# An antibody Fv against a Pseudomonas zinc-finger protein

The target is a transcription factor zinc-finger domain-containing protein from Pseudomonas, or possibly one domain of it. The site is largely helical, with an intervening loop and strand, and mixes hydrophobic side chains with acidic and small polar ones.

Target sequence: MRCFICGDDAWLISKTGTYAACDCRTCGLYRVEGGWFQGIAAPVPADDFRAFLQLQREESPDDTPVISSESAKSLFALSQLNTSQAI

Starting Fv: VH: EVQLVESGGGLVKPGGSLRLSCAASGFTISLFNMHWVRQTPEKRLEWVATIRPDGNKKYFPDSVKGRFTISRDNAKNSLYLQMNSLRAEDTAVYYCARGGGLYNLRSLFSISVWGQGTTVTVSS VL: DIVMTQTPLSLSVTPGQPASISCKSSQRVRLFRGKDRLNWYLQKPGQSPQLLIYYASNRASGVPDRFSGSGSGTDFTLKISRVEAEDVGVYYCMQKRRASYTFGGGTKVEIK

Predicted structure:
């Protein structure tokens, strides 16, 4: 299957209704919820999505990170703004 | 300006319940892990609870597991701590806190922004 | 859980002199191939705690370079090269190797 974030080849672990689990060589193991990943018209801002996954992994290394519709909405909104954040 | 403001502290009898609230401003909590940390009268800092950005996972130390519940309302930019079956040893100043942000990836697990605290006293 | 032991319990320091605070953990505070997950916090009088150091040695934004963290494994040190009046307060180390956060008991720093 294609990774929901970067579009590379990935392994679909599970899919039920409004959620899916994906193992991508680039983005790693993650889960998506709320159906936001279905029928996306615009390119996913992959760097912001991957940074969000890593935030969750650092906090909870034993748990699979999740991107919900709410988080995805916030990440898409973030990518459309000019931000001056430094890392 | 980033702020966290706690409320709902007070005096409660052992076995009682109390609900703490935390209002966030200057940022949206939707992309952050959020925490509760308490400071005892002896000035020890004790982690109390963590909730993921979407609220899908919650973490607690054994000392409060089963008695305390953490929740978030991202639309209201607010965090909550429900405390049940309170004991004298739960007496503390309770801080709402923000984890490391998406824009500060180098400190991802840090508890970087703290509120001013709300005091909970559990006493007969 | 990992126990964090801080020494000394208090310091009384002449302004401009160095200070050193030790934090020892009962177990290593890193995941396999990871960094030491050890932070330092300062709580100034009447204030909430603030982050000083993350990943053992990295200063948080806005922290003066007179603060430095060092150590690895189970032994960590916070140093203040020249103590100023604004540095008064209680210093805490904290670990987060897994899901649990554990703080040290604190070290009170005072000006004499």
């Amino acid at each position: 299957m294609r990774c929901f974030i970067c579009g590379d080849d990935a392994w679909l672990i599970s899919k039920t209704g409004t959620y899916a689990a994906c193992d991508c060589r680039t983005c790693g193991l993650y889960r998506v919820e709320g159906g936001w990943f279905q029928g996306i018209a615009a390119p996913v801002p992959a760097d912001d999505f991957r940074a969000f996954l890593q935030l969750q992994r650092e906090e909870s290394p034993d748990d699979t990170p999740v991107i919900s519709s709410e988080s995805a909405k916030s990440l898409f909104a973030l990518s459309q703004l000019n931000t001056s954040q430094a890392i | 300006e980033v702020q966290l403001v706690e409320s709902g502290g007070g005096l409660v009898k052992p076995g009682g319940s109390l609900r703490l609230s935390c209002a966030a401003s200057g940022f949206t909590i939707s992309l952050f892990n959020m925490h509760w940390v308490r400071q005892t009268p002896e000035k020890r800092l004790e982690w109390v609870a963590t909730i993921r950005p979407d609220g899908n996972k919650k973490y607690f130390p054994d000392s409060v597991k089963g008695r305390f519940t953490i929740s978030r309302d991202n639309a209201k930019n607010s965090l909550y701590l429900q405390m049940n079956s309170l004991r004298a040893e739960d007496t503390a100043v309770y801080y709402c806190a923000r984890g490391g942000g998406l824009y500060n990836l180098r400190s991802l697990f840090s508890i970087s922004v703290w509120g001013q605290g709300t005091t909970v006293t559990v006493s007969s | 859980d990992i126990v964090m032991t801080q020494t000394p319990l208090s310091l009384s320091v002449t302004p401009g002199q160095p200070a050193s605070i030790s934090c020892k953990s009962s177990q290593r505070v890193r995941l396999f191939r990871g960094k030491d997950r050890l932070n330092w916090y300062l709580q100034k009088p009447g204030q909430s705690p603030q982050l000083l150091i993350y990943y053992a040695s990295n200063r948080a934004s806005g922290v003066p370079d007179r603060f430095s963290g060092s150590g690895s494994g189970t032994d960590f040190t916070l140093k203040i090269s020249r103590v100023e009046a604004e540095d008064v307060g209680v210093y805490y180390c904290m670990q987060k190797r897994r899901a649990s956060y554990t703080f040290g008991g604190g070290t009170k720093v005072e000006i004499k």

Residues are numbered sequentially along each chain, without an antibody numbering scheme. Every structure and outcome here is a computed view of the interface, and none is a laboratory measurement. Each candidate is built on and compared with the template, the best design up to that point.

## The third loops of the heavy and light chains

Alanine in place of heavy-chain Tyr103 and glycine in place of light-chain Arg98, applied to the starting design, yield a looser predicted binder. The tyrosine lies against target Leu78 and Gln85, and the arginine forms a salt bridge with target Asp62. With both shortened, the candidate has no reliable bound arrangement, and the starting design remains the template.

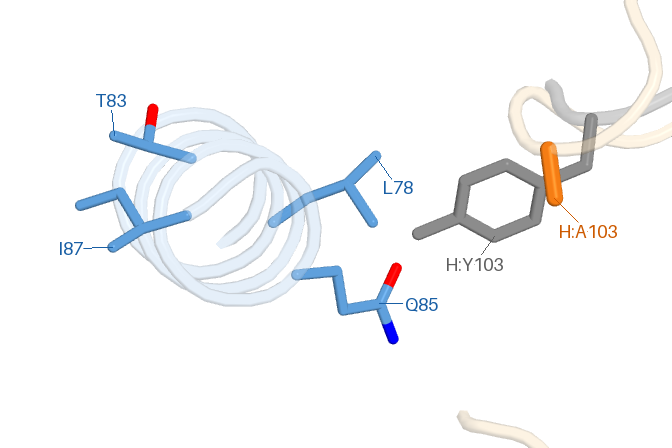
Alanine (new, orange) in place of heavy-chain Tyr103 (old, gray), with target Leu78, Thr83, Gln85 and Ile87 in blue. Here and below, any dashes link polar atoms that lie close in one sampled model; the text counts only contacts that most of the models share.

In the heavy chain, asparagine in place of Gly100, phenylalanine in place of Tyr103 and arginine in place of Phe109 make predicted binding much stronger. Gly100 only grazes target Leu55, whereas asparagine rests against it and hydrogen-bonds to its backbone. Phe109 hardly reaches target Glu58 and Glu59, whereas arginine pairs with Glu58 and also meets Leu55. These gains plausibly outweigh the contacts lost at position 103, though no substitution earns the credit alone. All three enter the template.

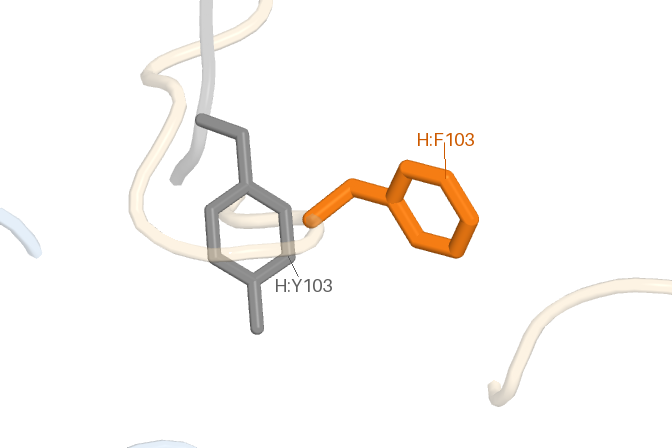
Phenylalanine in place of heavy-chain Tyr103, with the earlier binder superimposed on the new pose.

The candidate with serine in place of heavy-chain Leu31, tyrosine in place of heavy-chain Asp54 and arginine in place of heavy-chain Asn100 shows far poorer predicted binding. Leu31 sits among target Phe52, Ser71, Ser74 and Leu75, a patch that serine is probably too small to cover. Any relief from removing Asp54, which lies near the like-charged target Glu33, appears insufficient, and no dependable pose emerges.

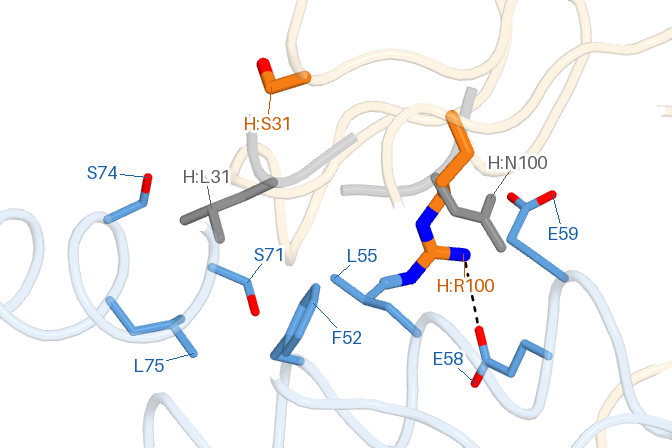
Arginine and serine in place of heavy-chain Asn100 and Leu31, with target residues including Phe52, Leu55, Glu58 and Leu75.

For phenylalanine in place of heavy-chain Arg109 and glycine in place of light-chain Arg98, the computed verdict is greatly worsened binding. Neither replacement can supply the positive charge that pairs with target Glu58 or Asp62. The candidate's placement is uncertain, but lost charge complementarity is a reasonable inference.

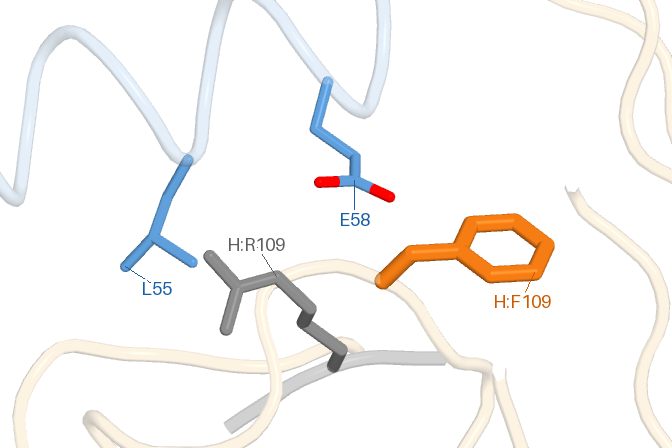
Phenylalanine in place of heavy-chain Arg109, with target Leu55 and Glu58.

Alanine in place of heavy-chain Phe103 and glycine in place of light-chain Arg98 yield a much looser predicted binder. Neither side chain at position 103 holds a lasting contact. Glycine gives up the salt bridge to target Asp62, and heavy-chain Leu31 loses touch with target Leu75. New hydrogen bonds elsewhere apparently fail to compensate.

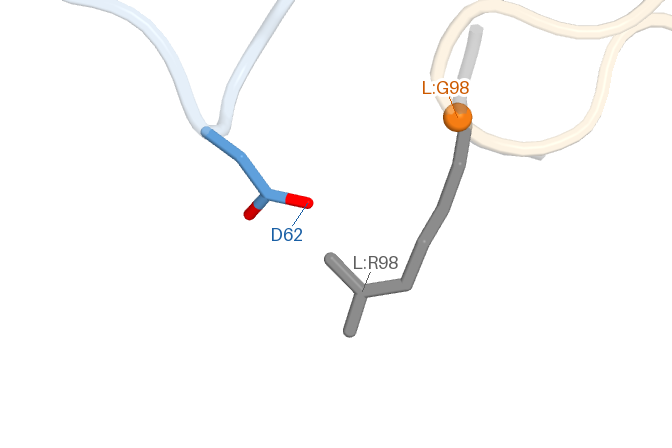
Glycine in place of light-chain Arg98, with target Asp62.

Aspartate in place of heavy-chain Asn100, histidine in place of heavy-chain Arg109 and aspartate in place of light-chain Arg98 make modelled binding far weaker. The arginines that pair with target Glu58 and Asp62 disappear, histidine is mostly neutral, and carboxylates arrive opposite an acidic surface. Repulsion is likely, although there is no trustworthy pose to confirm it.

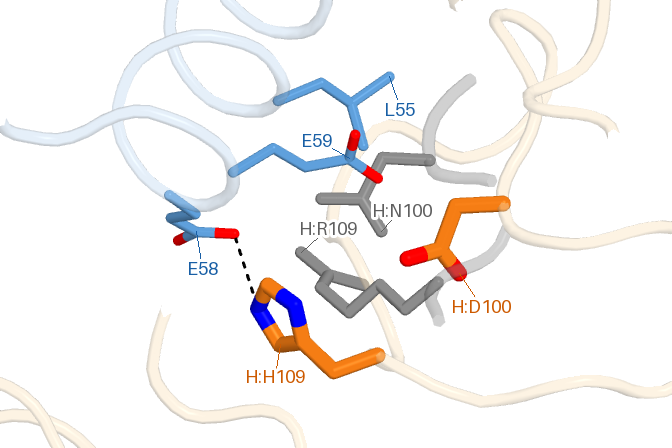
Histidine and aspartate in place of heavy-chain Arg109 and Asn100, with target Leu55, Glu58 and Glu59.

The candidate with glycine in place of both heavy-chain Asn100 and light-chain Arg98 shows much poorer predicted binding. It lacks the side chains that engage the target's Leu55 backbone and Asp62, and it cannot be placed with confidence. Glycine may also leave the loops more flexible.

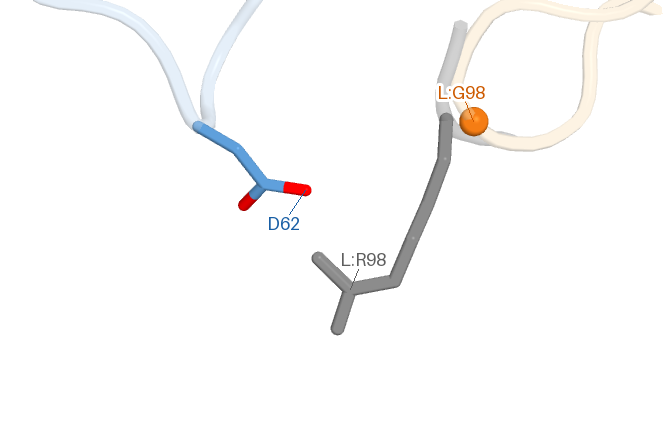
Target Asp62 beside glycine in place of light-chain Arg98.

## The loops around target Phe52 and Glu59

For asparagine in place of heavy-chain Leu31, aspartate in place of heavy-chain Asn33 and phenylalanine in place of light-chain Arg37, the predicted verdict is sharply worsened binding. In the template, these positions meet the target's Phe52 patch, Glu59 and Glu58 backbone, respectively. The new pose is unresolved, but lost hydrophobic contact, adjacent negative charges and a missing hydrogen bond could all contribute.

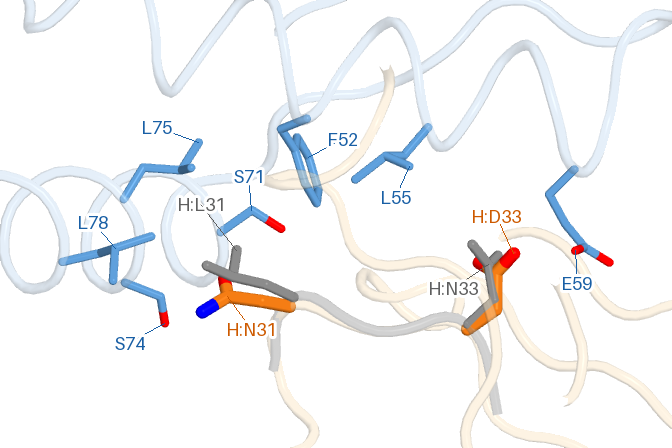
Asparagine and aspartate in place of heavy-chain Leu31 and Asn33, overlaid on the template pose near target Phe52, Glu59 and Leu75.

Phenylalanine in place of heavy-chain Arg109 and tryptophan in place of light-chain Tyr101 yield a looser modelled binder. The arginine's salt bridge to target Glu58 and the tyrosine's hydrogen bond to target Glu59 vanish, and neither new ring finds a stable partner. Light-chain Lys96 also lets go of target Glu59.

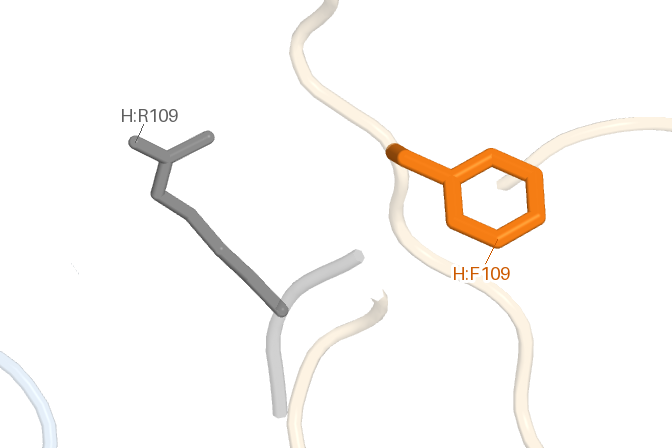
Phenylalanine in place of heavy-chain Arg109, with the template superimposed on the new pose.

Aspartate in place of heavy-chain Ser30 and tyrosine in place of heavy-chain Asp54 make predicted binding much weaker. The serine hydrogen-bonds to target Ser74, while Asp54 lies near target Glu33. A new charge near target Glu70 or the bulk of tyrosine may be unwelcome, but the complex is too uncertain to tell.

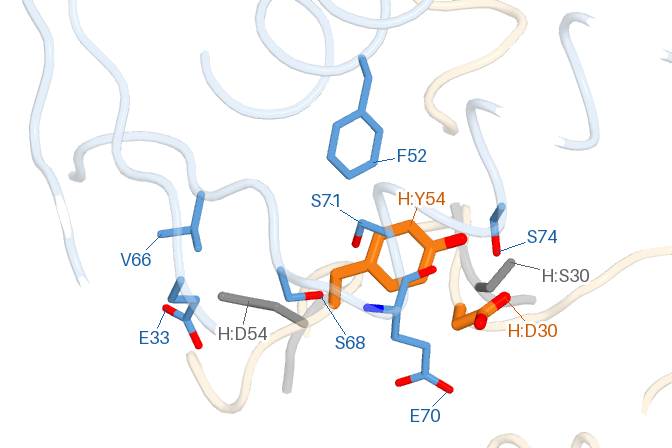
Aspartate and tyrosine in place of heavy-chain Ser30 and Asp54, overlaid on the template pose near target Glu33, Ser68, Glu70 and Ser74.

The candidate with glycine in place of light-chain Arg98 and tryptophan in place of light-chain Tyr101 shows better predicted binding. Local contacts do not explain this, since the salt bridge to target Asp62 and the hydrogen bond to target Glu59 give way to glancing contact. The pose shifts, however: heavy-chain His35 now hydrogen-bonds to target Glu59, and heavy-chain Pro53 and Phe103 meet target Gln56 and Gln54, respectively. Each substitution has also appeared in a poorer candidate, so the benefit seems to depend on context. Both enter the template.

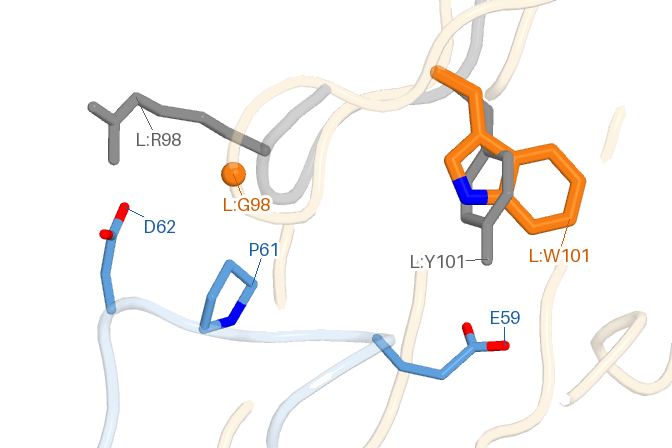
Glycine and tryptophan in place of light-chain Arg98 and Tyr101, with target Glu59, Pro61 and Asp62.

## The target's helical face and adjoining loop

For serine in place of both heavy-chain Phe103 and Arg106, with proline in place of light-chain Ala99, the computed verdict is greatly worsened binding. In this template, Arg106 forms a salt bridge with target Asp48 and lies along target Leu78 and Asn82. Serine has neither the charge nor the reach to do so. The other substituted positions lose their contacts with target Gln54 and Ser60, and the pose moves.

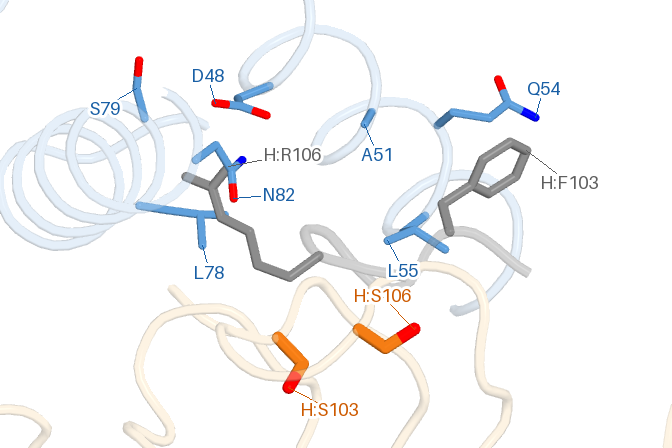
Serines in place of heavy-chain Phe103 and Arg106, with target residues including Asp48, Gln54, Leu78 and Asn82.

Serine in place of both heavy-chain Leu31 and Arg106 makes predicted binding far weaker. The candidate lacks the leucine covering target Phe52 and Leu75 as well as the arginine paired with target Asp48. No convincing complex results, consistent with the removal of a hydrophobic and an ionic anchor together.

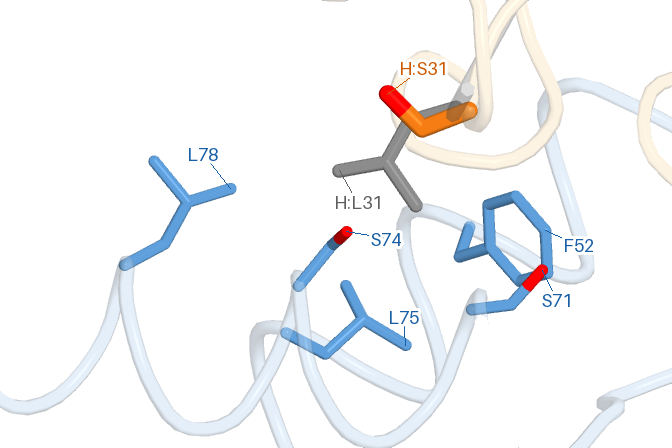
Serine in place of heavy-chain Leu31, overlaid on the template pose with target Phe52, Ser71, Ser74, Leu75 and Leu78.

The candidate with serine in place of heavy-chain Asp54 and histidine in place of both light-chain Arg33 and Gly98 shows much poorer modelled binding. His98 gains a hydrogen bond to target Asp62. However, the serine only skims target Ser68, where aspartate rested, and His33 loses the arginine's marginal contact with target Gln54. The bond from heavy-chain His35 to target Glu59 also breaks, so the local gain seems outweighed.

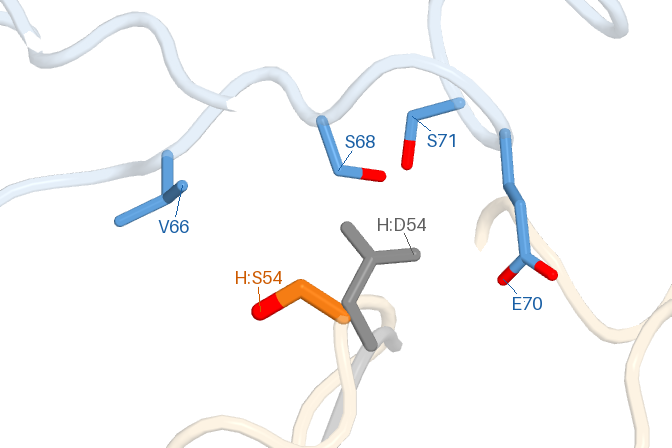
Serine in place of heavy-chain Asp54, with target Val66, Ser68, Glu70 and Ser71.

## Along the third heavy-chain loop

With asparagine in place of heavy-chain Gly99 and lysine in place of heavy-chain Asn100, the candidate shows far poorer predicted binding. Both original residues merely brush target Glu59, and neither replacement engages the target. The pose shifts, and heavy-chain His35 parts from that glutamate. Larger side chains may disturb the loop here, even when their charge suits the target.

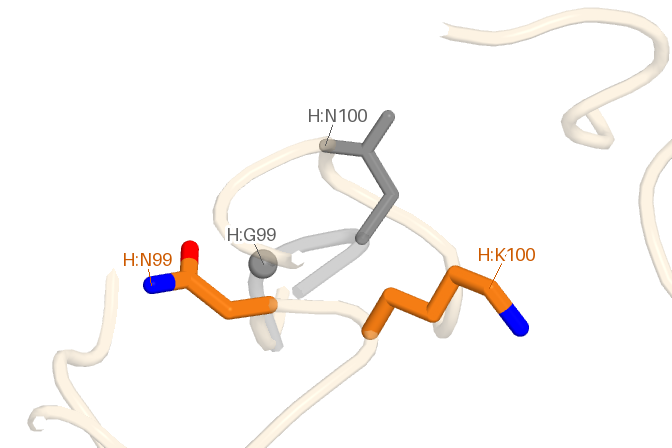
Asparagine and lysine in place of heavy-chain Gly99 and Asn100, with the template superimposed on the new pose.

For asparagine in place of heavy-chain Gly101 and glycine in place of heavy-chain Phe103, the predicted verdict is roughly steady binding. Position 101 stays at the edge of target Leu55, while position 103 loses its contact with target Gln54. The ring thus seems dispensable, at least in this pairing. The template is retained.

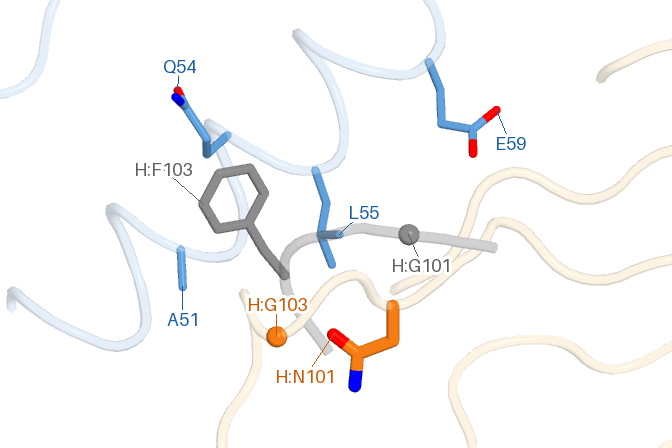
Asparagine and glycine in place of heavy-chain Gly101 and Phe103, with target Ala51, Gln54, Leu55 and Glu59.

Leucine in place of heavy-chain Phe103 and aspartate in place of heavy-chain Ser112 yield a much looser predicted binder. Position 103 trades target Gln54 for faint contact with target Leu78, and position 112 has no consistent partner before or after. The effect may be indirect, since heavy-chain Arg106 loses its salt bridge to target Asp48 and heavy-chain Leu105 leaves target Phe52.

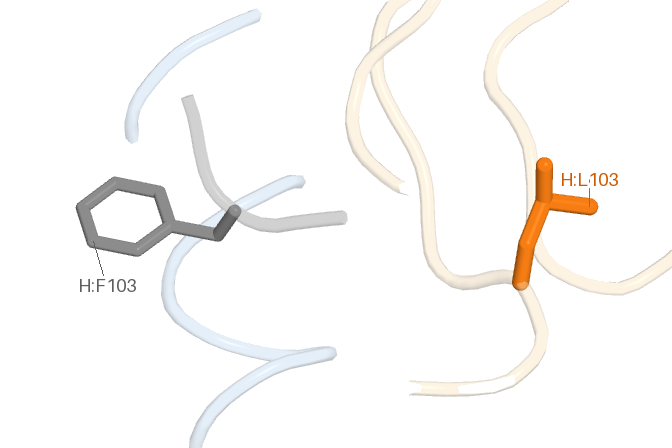
Leucine in place of heavy-chain Phe103, with the template superimposed on the new pose.

Serine in place of heavy-chain Arg106 and lysine in place of light-chain Gly98 make computed binding much weaker. Lysine reaches target Asp62, which glycine scarcely meets, but forms no salt bridge. Serine forfeits the contacts with target Asp48, Leu78 and Asn82. Every candidate lacking Arg106 fares badly, which suggests that it matters, although it is never replaced alone.

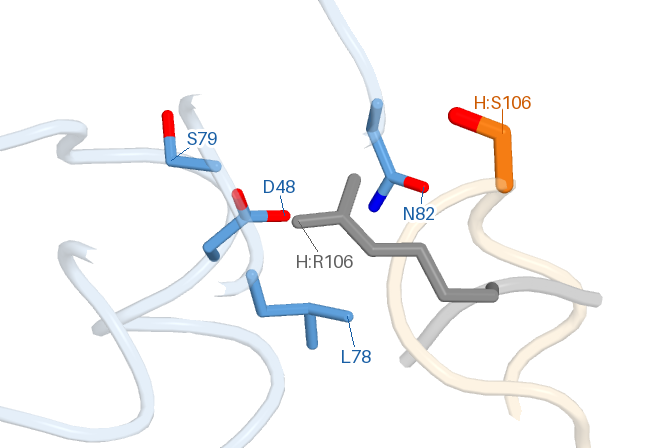
Serine in place of heavy-chain Arg106, with target Asp48, Leu78, Ser79 and Asn82.

## The whole interface

The best design differs from the start by heavy-chain Asn100, Phe103 and Arg109 and light-chain Gly98 and Trp101. Its predicted binding is far better, and its interface is modelled with moderate confidence.

Final Fv: VH: EVQLVESGGGLVKPGGSLRLSCAASGFTISLFNMHWVRQTPEKRLEWVATIRPDGNKKYFPDSVKGRFTISRDNAKNSLYLQMNSLRAEDTAVYYCARGNGLFNLRSLRSISVWGQGTTVTVSS VL: DIVMTQTPLSLSVTPGQPASISCKSSQRVRLFRGKDRLNWYLQKPGQSPQLLIYYASNRASGVPDRFSGSGSGTDFTLKISRVEAEDVGVYYCMQKRGASWTFGGGTKVEIK

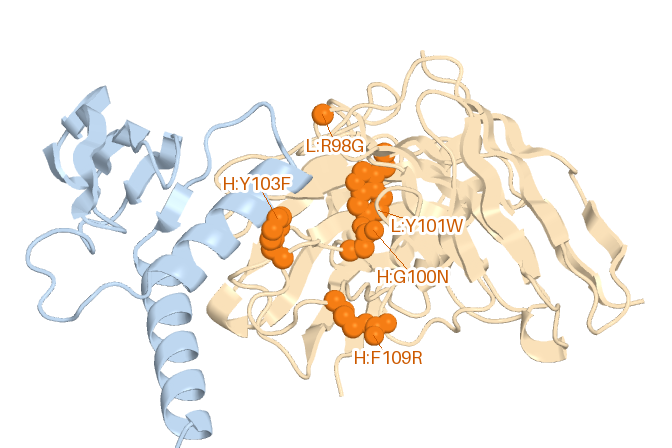
The final complex, with the target pale blue, the binder pale orange and the side chains that differ from the start as orange spheres.

The predictions favor hydrophobic cover for target Phe52, Leu75 and Leu78, supplied by heavy-chain Leu31, Pro53 and Leu105. Around this patch they favor positive charges placed to meet particular carboxylates: heavy-chain Arg106 for target Asp48, heavy-chain Lys57 for target Asp63, and light-chain Lys96 for target Glu58 and Glu59. Heavy-chain His35 and Tyr59 and light-chain Arg37 and Tyr55 add hydrogen bonds along the acidic stretch, while heavy-chain Ser30 bonds to target Ser74.

Other preferences hold as combinations. Heavy-chain Asn100 and Arg109 are favored although neither keeps a firm contact in the final pose, and glycine at light-chain position 98 is favored alongside light-chain Trp101. An aromatic ring at heavy-chain position 103 appears optional.

Because every candidate carries several substitutions, advice on single positions remains an inference. The predictions disfavor small polar residues at heavy-chain positions 31 and 106, added bulk at heavy-chain positions 54, 99 and 100, and new negative charges near this already acidic site.